The starting design is a 125-residue nanobody modelled against a largely helical face of a DUF1844 domain-containing protein from Acidobacteriota.

Target sequence: MFDRQQAESAGPTPASTATSESPSNSASRAGSAEAPTFIGFVAGLVHSAATYLGLAPNPASGKTEVDLKAAQQMIEILSMLERKTKGNLTPEEERFLQNSLTDLRLTYVRVATSQR

Starting nanobody: QVQLVESGGGSVQAGGSLRLSCAASGSTFALRIMGWFRQAPGKEREGVAALNTRDGSTYYANSVKGRFTVSLDNAKNTVYLQMNSLKPEDTALYYCAASLLSLSPEDFRDYVDYWGQGTQVTVSA

Predicted complex (target, then binder):
Amino acid sequence: MFDRQQAESAGPTPASTATSESPSNSASRAGSAEAPTFIGFVAGLVHSAATYLGLAPNPASGKTEVDLKAAQQMIEILSMLERKTKGNLTPEEERFLQNSLTDLRLTYVRVATSQR
Amino acid sequence: QVQLVESGGGSVQAGGSLRLSCAASGSTFALRIMGWFRQAPGKEREGVAALNTRDGSTYYANSVKGRFTVSLDNAKNTVYLQMNSLKPEDTALYYCAASLLSLSPEDFRDYVDYWGQGTQVTVSA
Repeated sequence: MFDRQQAESAGPTPASTATSESPSNSASRAGSAEAPTFIGFVAGLVHSAATYLGLAPNPASGKTEVDLKAAQQMIEILSMLERKTKGNLTPEEERFLQNSLTDLRLTYVRVATSQR
Repeated sequence: QVQLVESGGGSVQAGGSLRLSCAASGSTFALRIMGWFRQAPGKEREGVAALNTRDGSTYYANSVKGRFTVSLDNAKNTVYLQMNSLKPEDTALYYCAASLLSLSPEDFRDYVDYWGQGTQVTVSA
């Protein structure tokens, strides 16, 4: 009655469109014409928080510096996004946001403790 | 800051094996993805393999699946690339790379925070 061939003829599945050989470097640099993704947006916020926690150099100064107030604010923004998007994320998006928040909160405490 | 130091490169005949190592030092507790890129002369740098340091998930380029294995030794903060069944087209400068972002390893290319100096791999026909 039904043909299941559609689901099993995956060999020529256009993986090239979905996984364009991980064009990640090109995509982030190509910029404004591409539609933003949730993961890309959140990754930018997470990286900013990590920079404020002293894990990476500040792009403007070239220095690795700690700004706990700015880091806390970024973490609060991410927490708000978690609440506002609950029930509306793919499993991958949800995992990334949850893991990122857990890691940032633990890192915040580690850095804040060492600043005293 | 984090520093990455590769080792294990060299020359080998086609069909042979090599194991690359990348030792990380510095703020290594913050690294979430580690992996390998390569660049052959006159070509763009391409991702080879990556590993999420927390959940152990991995990514491999299609050209190396089944032949290369990425693994992590947390105690030594060292990521490895076991390269088996090597082909002349695997000849390249291999770079260790790391990211602070807890992403799926296949998204690694856009978010590299630290690069190693590279180690040469040459595969003779």

Numbering is sequential along each chain, with no antibody scheme. In the binder's CDR3, L101, L103 and Y111 cover target A43, V46 and F96. Binder L100 rests on target L55, binder D113 hydrogen-bonds to target H47, and binder D107 lies near target E92. From CDR1, F29 leans on target T107 and R110, while R32 forms a salt bridge with target D103. All structures and binding outcomes here are computed, not measured.

## Design 1

Would you say D107Y/R109Y pushes the predicted affinity up or down?

Result: Up. Binder D107 holds a negative charge beside that of target E92, whereas tyrosine lies against E92 and hydrogen-bonds to it. Binder 109 goes from no lasting contact to grazing target F2. As the pose shifts, binder S102 gains a hydrogen bond to target D103, and binder L103 reaches target I39. Relief of repulsion is a plausible cause, though neither change is tested alone. This becomes the working design.

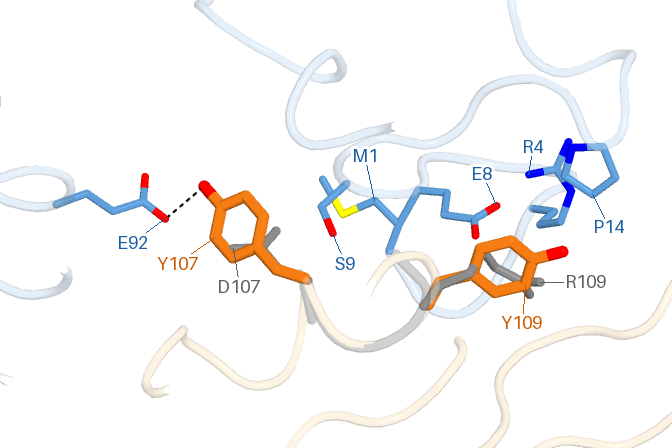
D107Y/R109Y near target R4, P14 and E92, with the old binder laid onto the new pose (old side chains gray, new ones orange, target residues blue). Here and below, any dashes link polar atoms that lie close in one sampled model; some don't hold up in repeat predictions, and the text doesn't count them.

## Design 2

Does D113P do anything to predicted binding at all?

Result: Yes, it weakens it greatly. No reliable binding pose emerges. Proline cannot replace the aspartate's hydrogen bond to target H47, and its ring may distort the end of CDR3. The working design keeps D113.

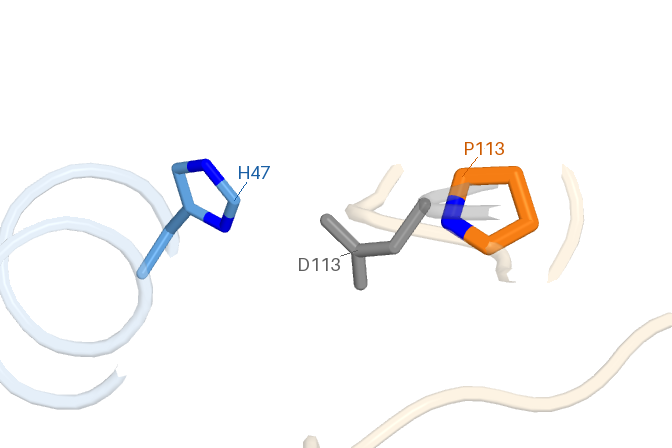
D113P beside target H47.

## Design 3

Is the Y107D/Y109R/D113S variant predicted to be a stronger binder?

Result: No, a far weaker one. It has no dependable placement and is dropped. Two changes restore starting residues, giving up the tyrosine's hold on target E92 and bringing back a like charge. Serine at binder 113 may also be too short to reach target H47.

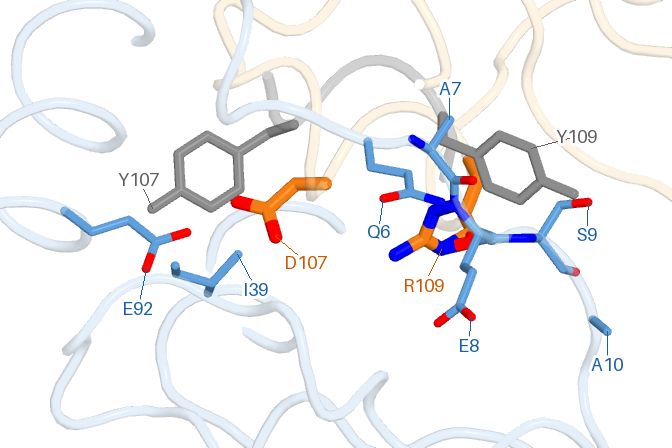
Y109R and Y107D with target E8, I39 and E92.

## Design 4

Is F29S/Y107E/D110N expected to make the binder stickier toward the target?

Result: No, likely much less sticky. The pose is uncertain, and the changes are discarded. Serine removes the CDR1 ring that covers target L55, T107 and R110, while glutamate puts an acid back near target E92. Either could hurt. Binder D110 has no regular partner to lose.

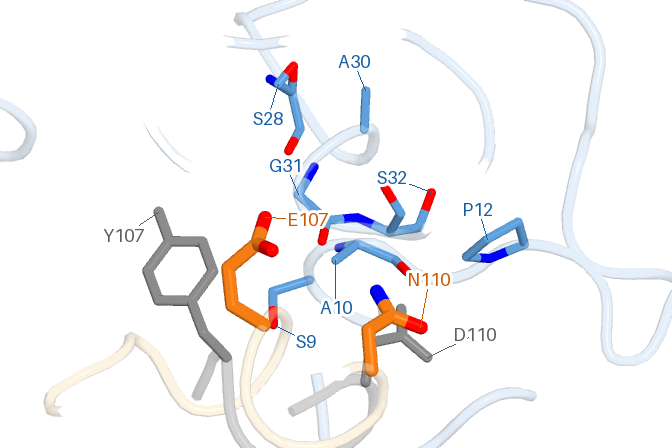
D110N and Y107E laid onto the earlier pose, near target S9, P12 and S28.

## Design 5

What verdict describes the predicted binding consequence of L101I/Y109F/D110Y?

Result: Decline. It is a large one, with no convincing pose, so the working design stands. Binder L101 sits among target A43, V46 and F96, whereas binder 109 and 110 scarcely engage. Isoleucine is also hydrophobic but branches closer to the backbone, so it may fit poorly, although the other changes could share the blame.

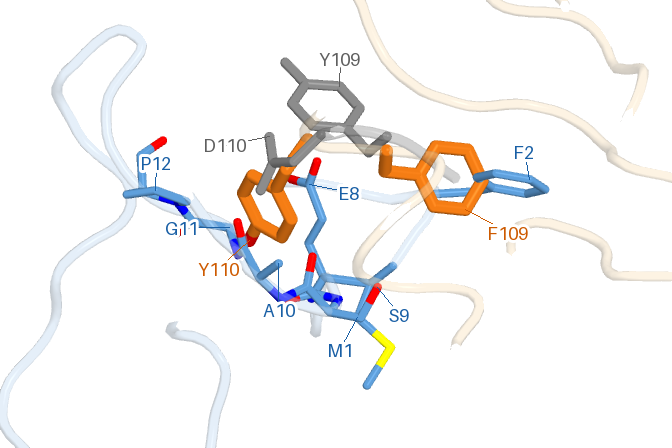
D110Y and Y109F laid onto the earlier pose, near target F2, E8 and P12.

## Design 6

In your opinion, does L103G/Y111W move the modelled affinity up or down?

Result: Down, by a lot. The binder cannot be placed reliably, and neither change is kept. Glycine strips away the leucine that meets target I39 and F96, and may loosen CDR3. Tryptophan may be too bulky where binder Y111 rests on target A43.

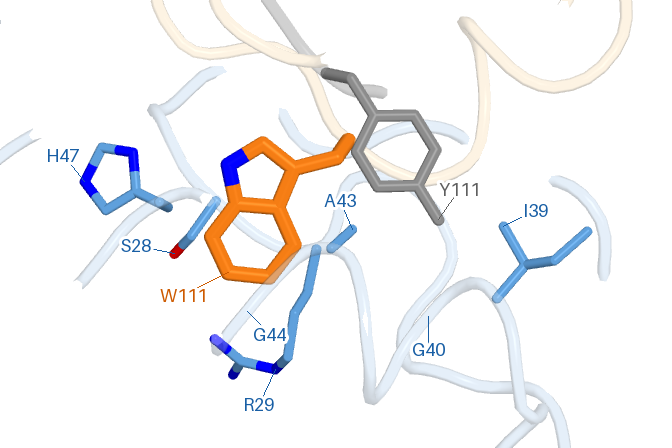
Y111W beside target I39, G40, A43 and H47.

## Design 7

Does L101V/Y109L/D110E have any effect on computed binding?

Result: Yes, it weakens it sharply. Lacking a credible pose, the variant is set aside. Valine may be too short to span target A43, V46 and F96 as leucine does. This echoes design 5, though the peripheral binder positions 109 and 110 again change too.

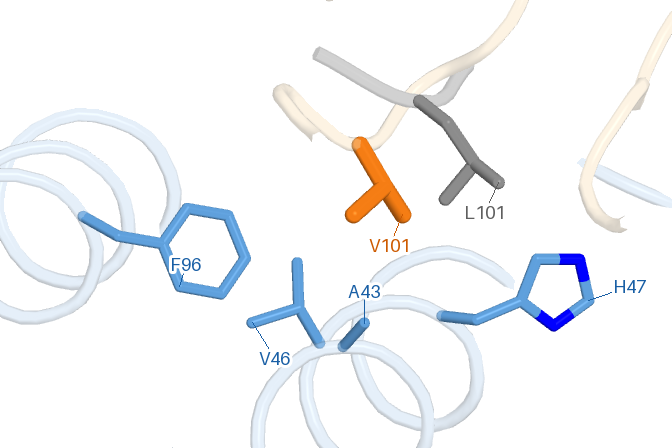
L101V among target A43, V46, H47 and F96.

## Design 8

Is the R54S/L100F variant a stronger binder in the prediction?

Result: No, it binds about as well. In CDR2, serine gives up the salt bridge from R54 to target D103. The pose shifts, and phenylalanine at binder 100 lies on target H47 and A50, where leucine touches L55. A loss and a gain may cancel, or both may matter little. The working design is unchanged.

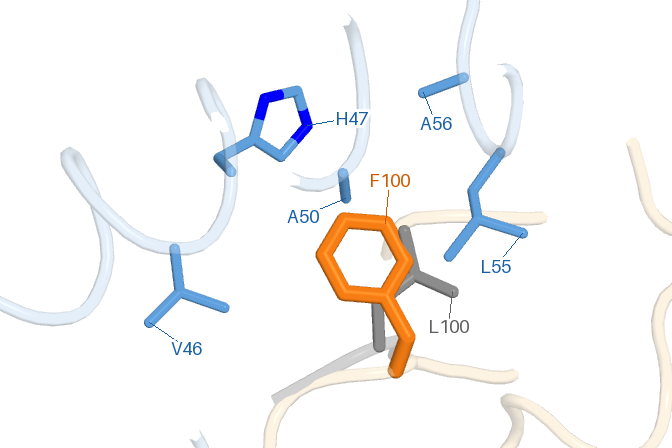
L100F with target H47, A50 and L55.

## Design 9

Is S102R/Y109N predicted to make the binder stickier?

Result: No, far less sticky. No clear pose is found, and the pair is dropped. Binder S102 fits against target N99 and hydrogen-bonds to target D103. Arginine might seem a good partner for that acid, but may be too large so close to the helix. The accompanying Y109N replaces a residue that only brushes target F2.

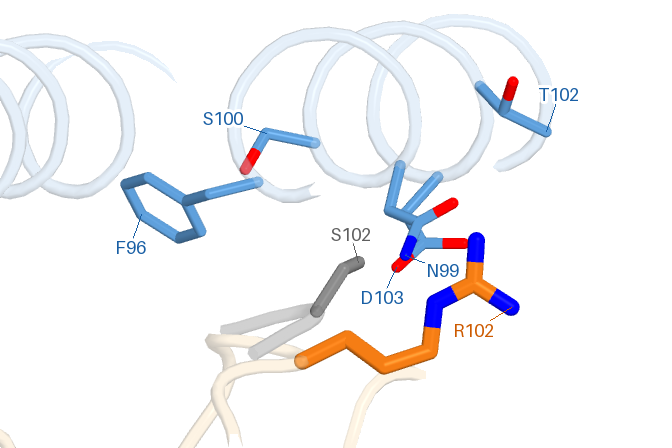
S102R facing target F96, N99, S100 and D103.

## Design 10

What is the computed effect of R54Y/L103S/D110W on binding?

Result: Decline. The fall is steep and the pose unresolved, so nothing carries forward. Tyrosine cannot keep the salt bridge to target D103, serine offers little to hydrophobic target I39 and F96, and tryptophan adds bulk at a position without a steady partner. Since design 8 tolerates losing binder R54, L103S is a likelier culprit than R54Y.

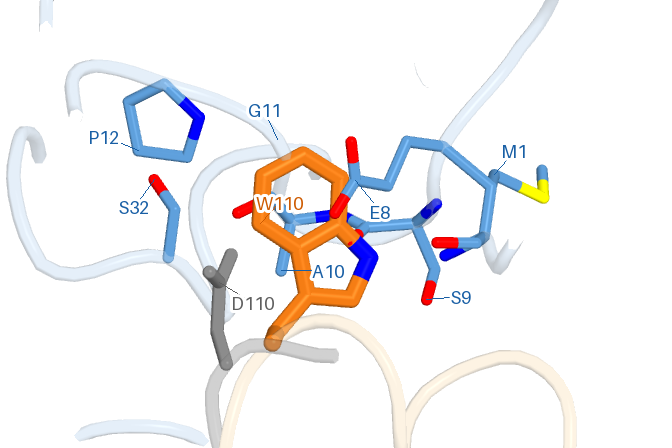
D110W laid onto the earlier pose, near target E8, S9 and P12.

## Design 11

Which way do you think S102P pushes the predicted affinity?

Result: Up. Proline loses serine's hydrogen bond to target D103, but in a shifted pose it keeps contact with target N99 and adds F96 and S100. Its compact ring probably suits this close approach to the helix, and may steady CDR3. A hydrogen bond can be worth trading for a snugger fit. P102 joins the working design.

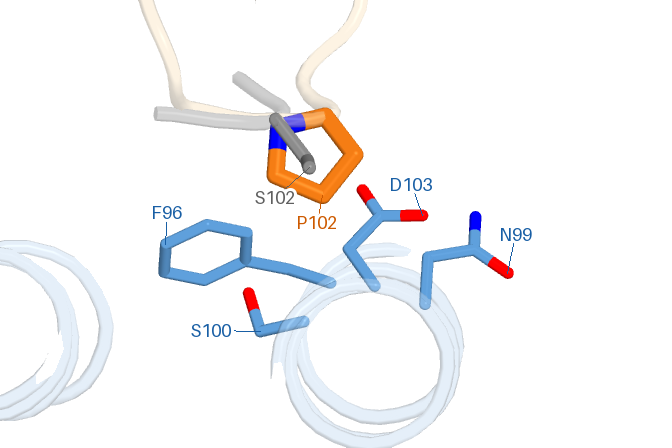
S102P facing target F96, N99, S100 and D103.

## Design 12

Does L100I/Y109R/D113L do anything to modelled binding?

Result: Yes, it strengthens it greatly. Binder 100 moves from target L55 to H47, and binder 113 trades its hydrogen bond with H47 for nonpolar contact with target A56. Binder 109 has no stable contact before or after. With the shift in pose, binder Q1 leaves target P57 and T64, and binder R32 stops packing against target D103.

Leucine may supply a replacement contact that proline and serine at 113 cannot, helped by isoleucine covering target H47. The credit cannot be divided from this design alone, and all three changes enter the working design.

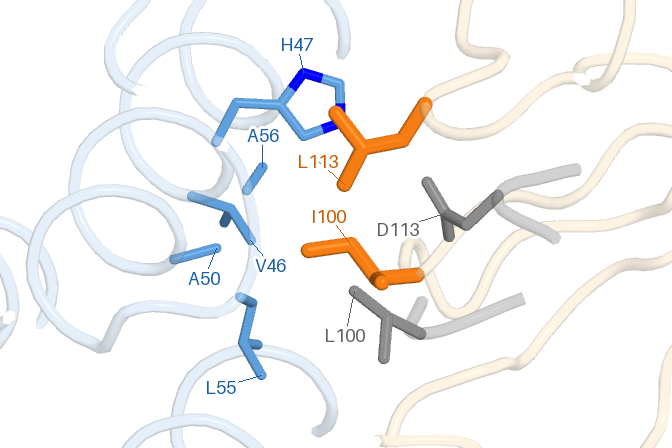
L100I and D113L with target H47, L55 and A56.

## Design 13

Is the P102K variant expected to bind more strongly?

Result: No, far more weakly. Lysine removes the ring nestled against target F96, N99 and S100, and no trustworthy pose remains. As with arginine, a long, charged side chain seems unsuited to this spot despite nearby target D103. Proline stays.

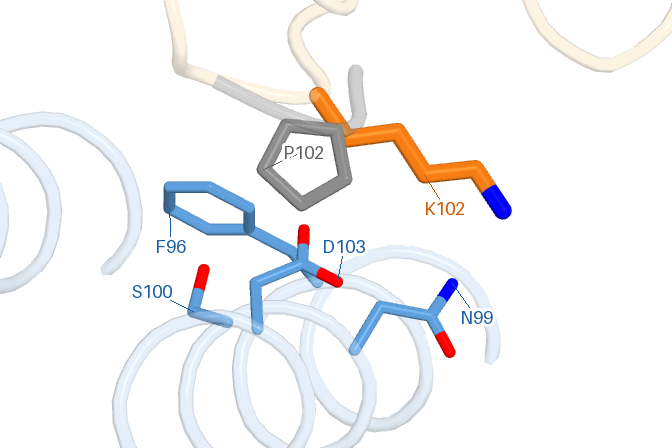
P102K laid onto the earlier pose, facing target F96, N99, S100 and D103.

## Design 14

Is L103F/Y107N/R109P likely to make the modelled binder stickier?

Result: No, likely much less sticky. Its placement is doubtful, and it is not kept. Phenylalanine may crowd the space leucine fills against target I39 and F96. Asparagine lacks the tyrosine's reach toward target I39 and E92, and proline at the noncontacting binder 109 may bend CDR3. Any of these could contribute.

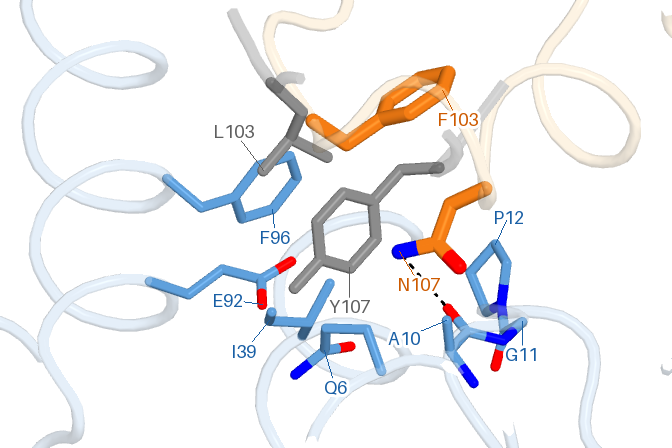
Y107N and L103F with target I39, E92 and F96.

## Design 15

Which verdict sums up the predicted binding consequence of N52S?

Result: None. Neither asparagine nor serine at this CDR2 position holds a contact with the target. The pose shifts and binder Q1 regains its hydrogen bond to target T64, without evident benefit. The working design keeps N52.

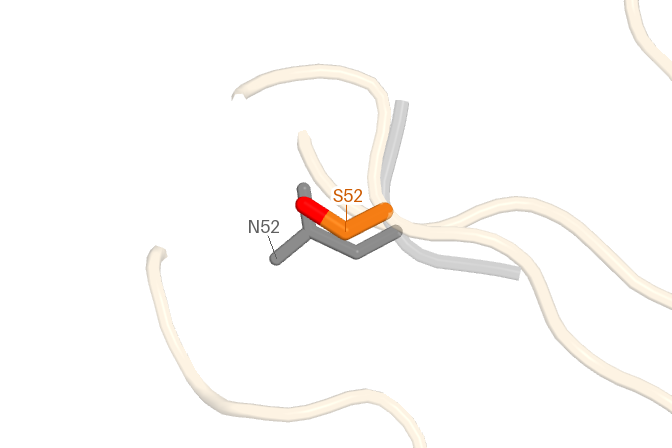
N52S, with no target residue close enough to be drawn.

## Design 16

Would you expect R109Y to send the computed affinity up or down?

Result: Down, and far. Neither side chain engages the target consistently, so direct contacts do not explain it. The pose shifts and binder Q1 loses a backbone hydrogen bond with target L55, hinting at an indirect effect. This suggests that restoring arginine helps design 12, and that design 1 may improve despite its Y109. Arginine stays.

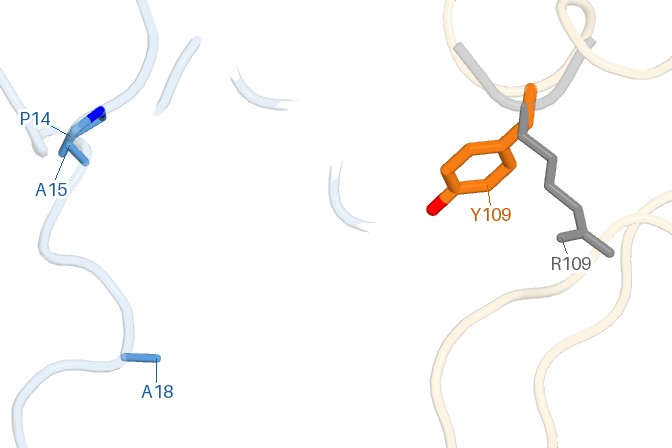
R109Y near target P14, A15 and A18.

## Design 17

Does R109K alter predicted binding at all?

Result: Not really, it is neutral. The pose shifts, but lysine, like arginine, finds no lasting partner on the target. Set beside the tyrosine result, this suggests that a flexible, positive side chain suits the position. The working design retains R109.

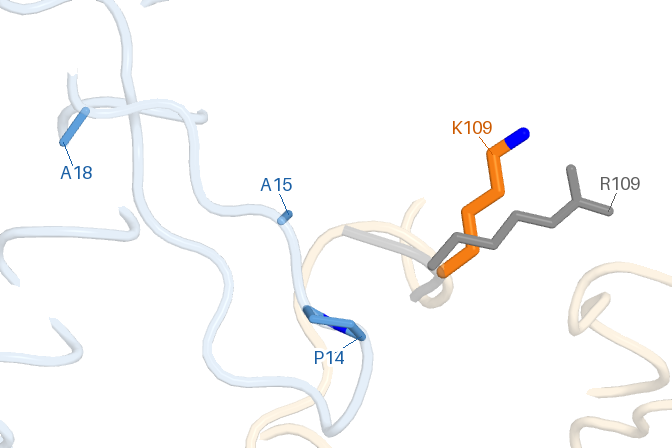
R109K near target P14, A15 and A18.

## Design 18

Is F29D/L101Q/Y111L computed to be a stronger binder?

Result: No, a much weaker one. It settles into no reliable pose and is discarded. Aspartate removes the ring lying on target T107 and R110. Glutamine brings a polar group to the largely nonpolar patch of target A43, V46, H47 and F96, and leucine replaces the aromatic cover on target A43. Lost hydrophobic packing is a reasonable inference.

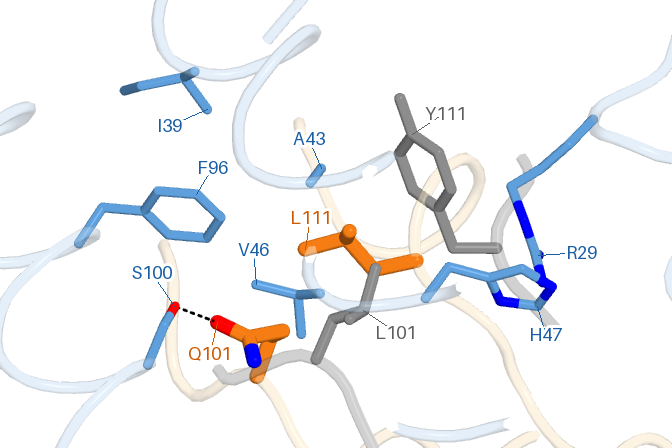
L101Q and Y111L with target A43, V46, H47 and F96.

## What the target favors

The best overall is design 12, which is predicted to bind far better than the start and has a confidently modelled interface. Its net changes are L100I/S102P/D107Y/D113L, all in CDR3.

Final nanobody: QVQLVESGGGSVQAGGSLRLSCAASGSTFALRIMGWFRQAPGKEREGVAALNTRDGSTYYANSVKGRFTVSLDNAKNTVYLQMNSLKPEDTALYYCAASILPLSPEYFRDYVLYWGQGTQVTVSA

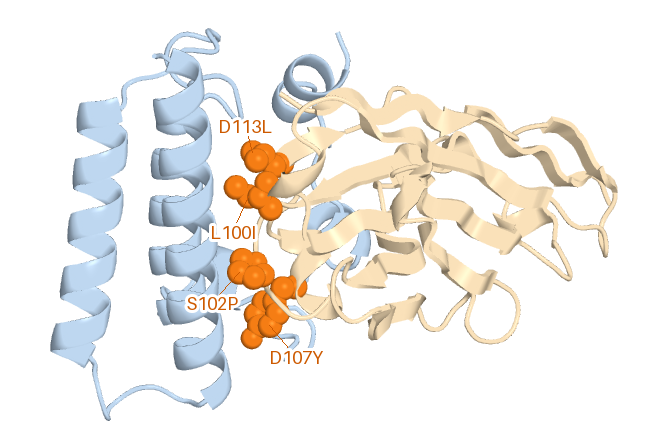
The whole final complex, with the target pale blue, the binder pale orange and the side chains that differ from the start as orange spheres.

The predictions favor a closely fitted, hydrophobic CDR3. Its core is binder I100 on target H47, L101 on target A43, V46, H47 and F96, P102 on target F96, N99 and S100, and L103 on target I39 and F96. Around it, binder Y107 meets target I39 and hydrogen-bonds to target E92, binder Y111 covers target A43, and binder L113 rests on target A56.

Outside that patch, the model keeps aromatic binder F29 on target T107 and R110, and basic binder R32 paired with target D103. Binder Q1, A30 and Y114 hold the target loop at L55. Arginine or lysine is favored at binder 109 despite having no steady contact.

The predictions argue most directly against lysine at binder 102, proline at 113 and, in the final setting, tyrosine at 109. More tentatively, because the changes come in groups, they disfavor an acid at binder 107, replacing the leucines at 101 and 103, and exchanging the rings at 29 and 111.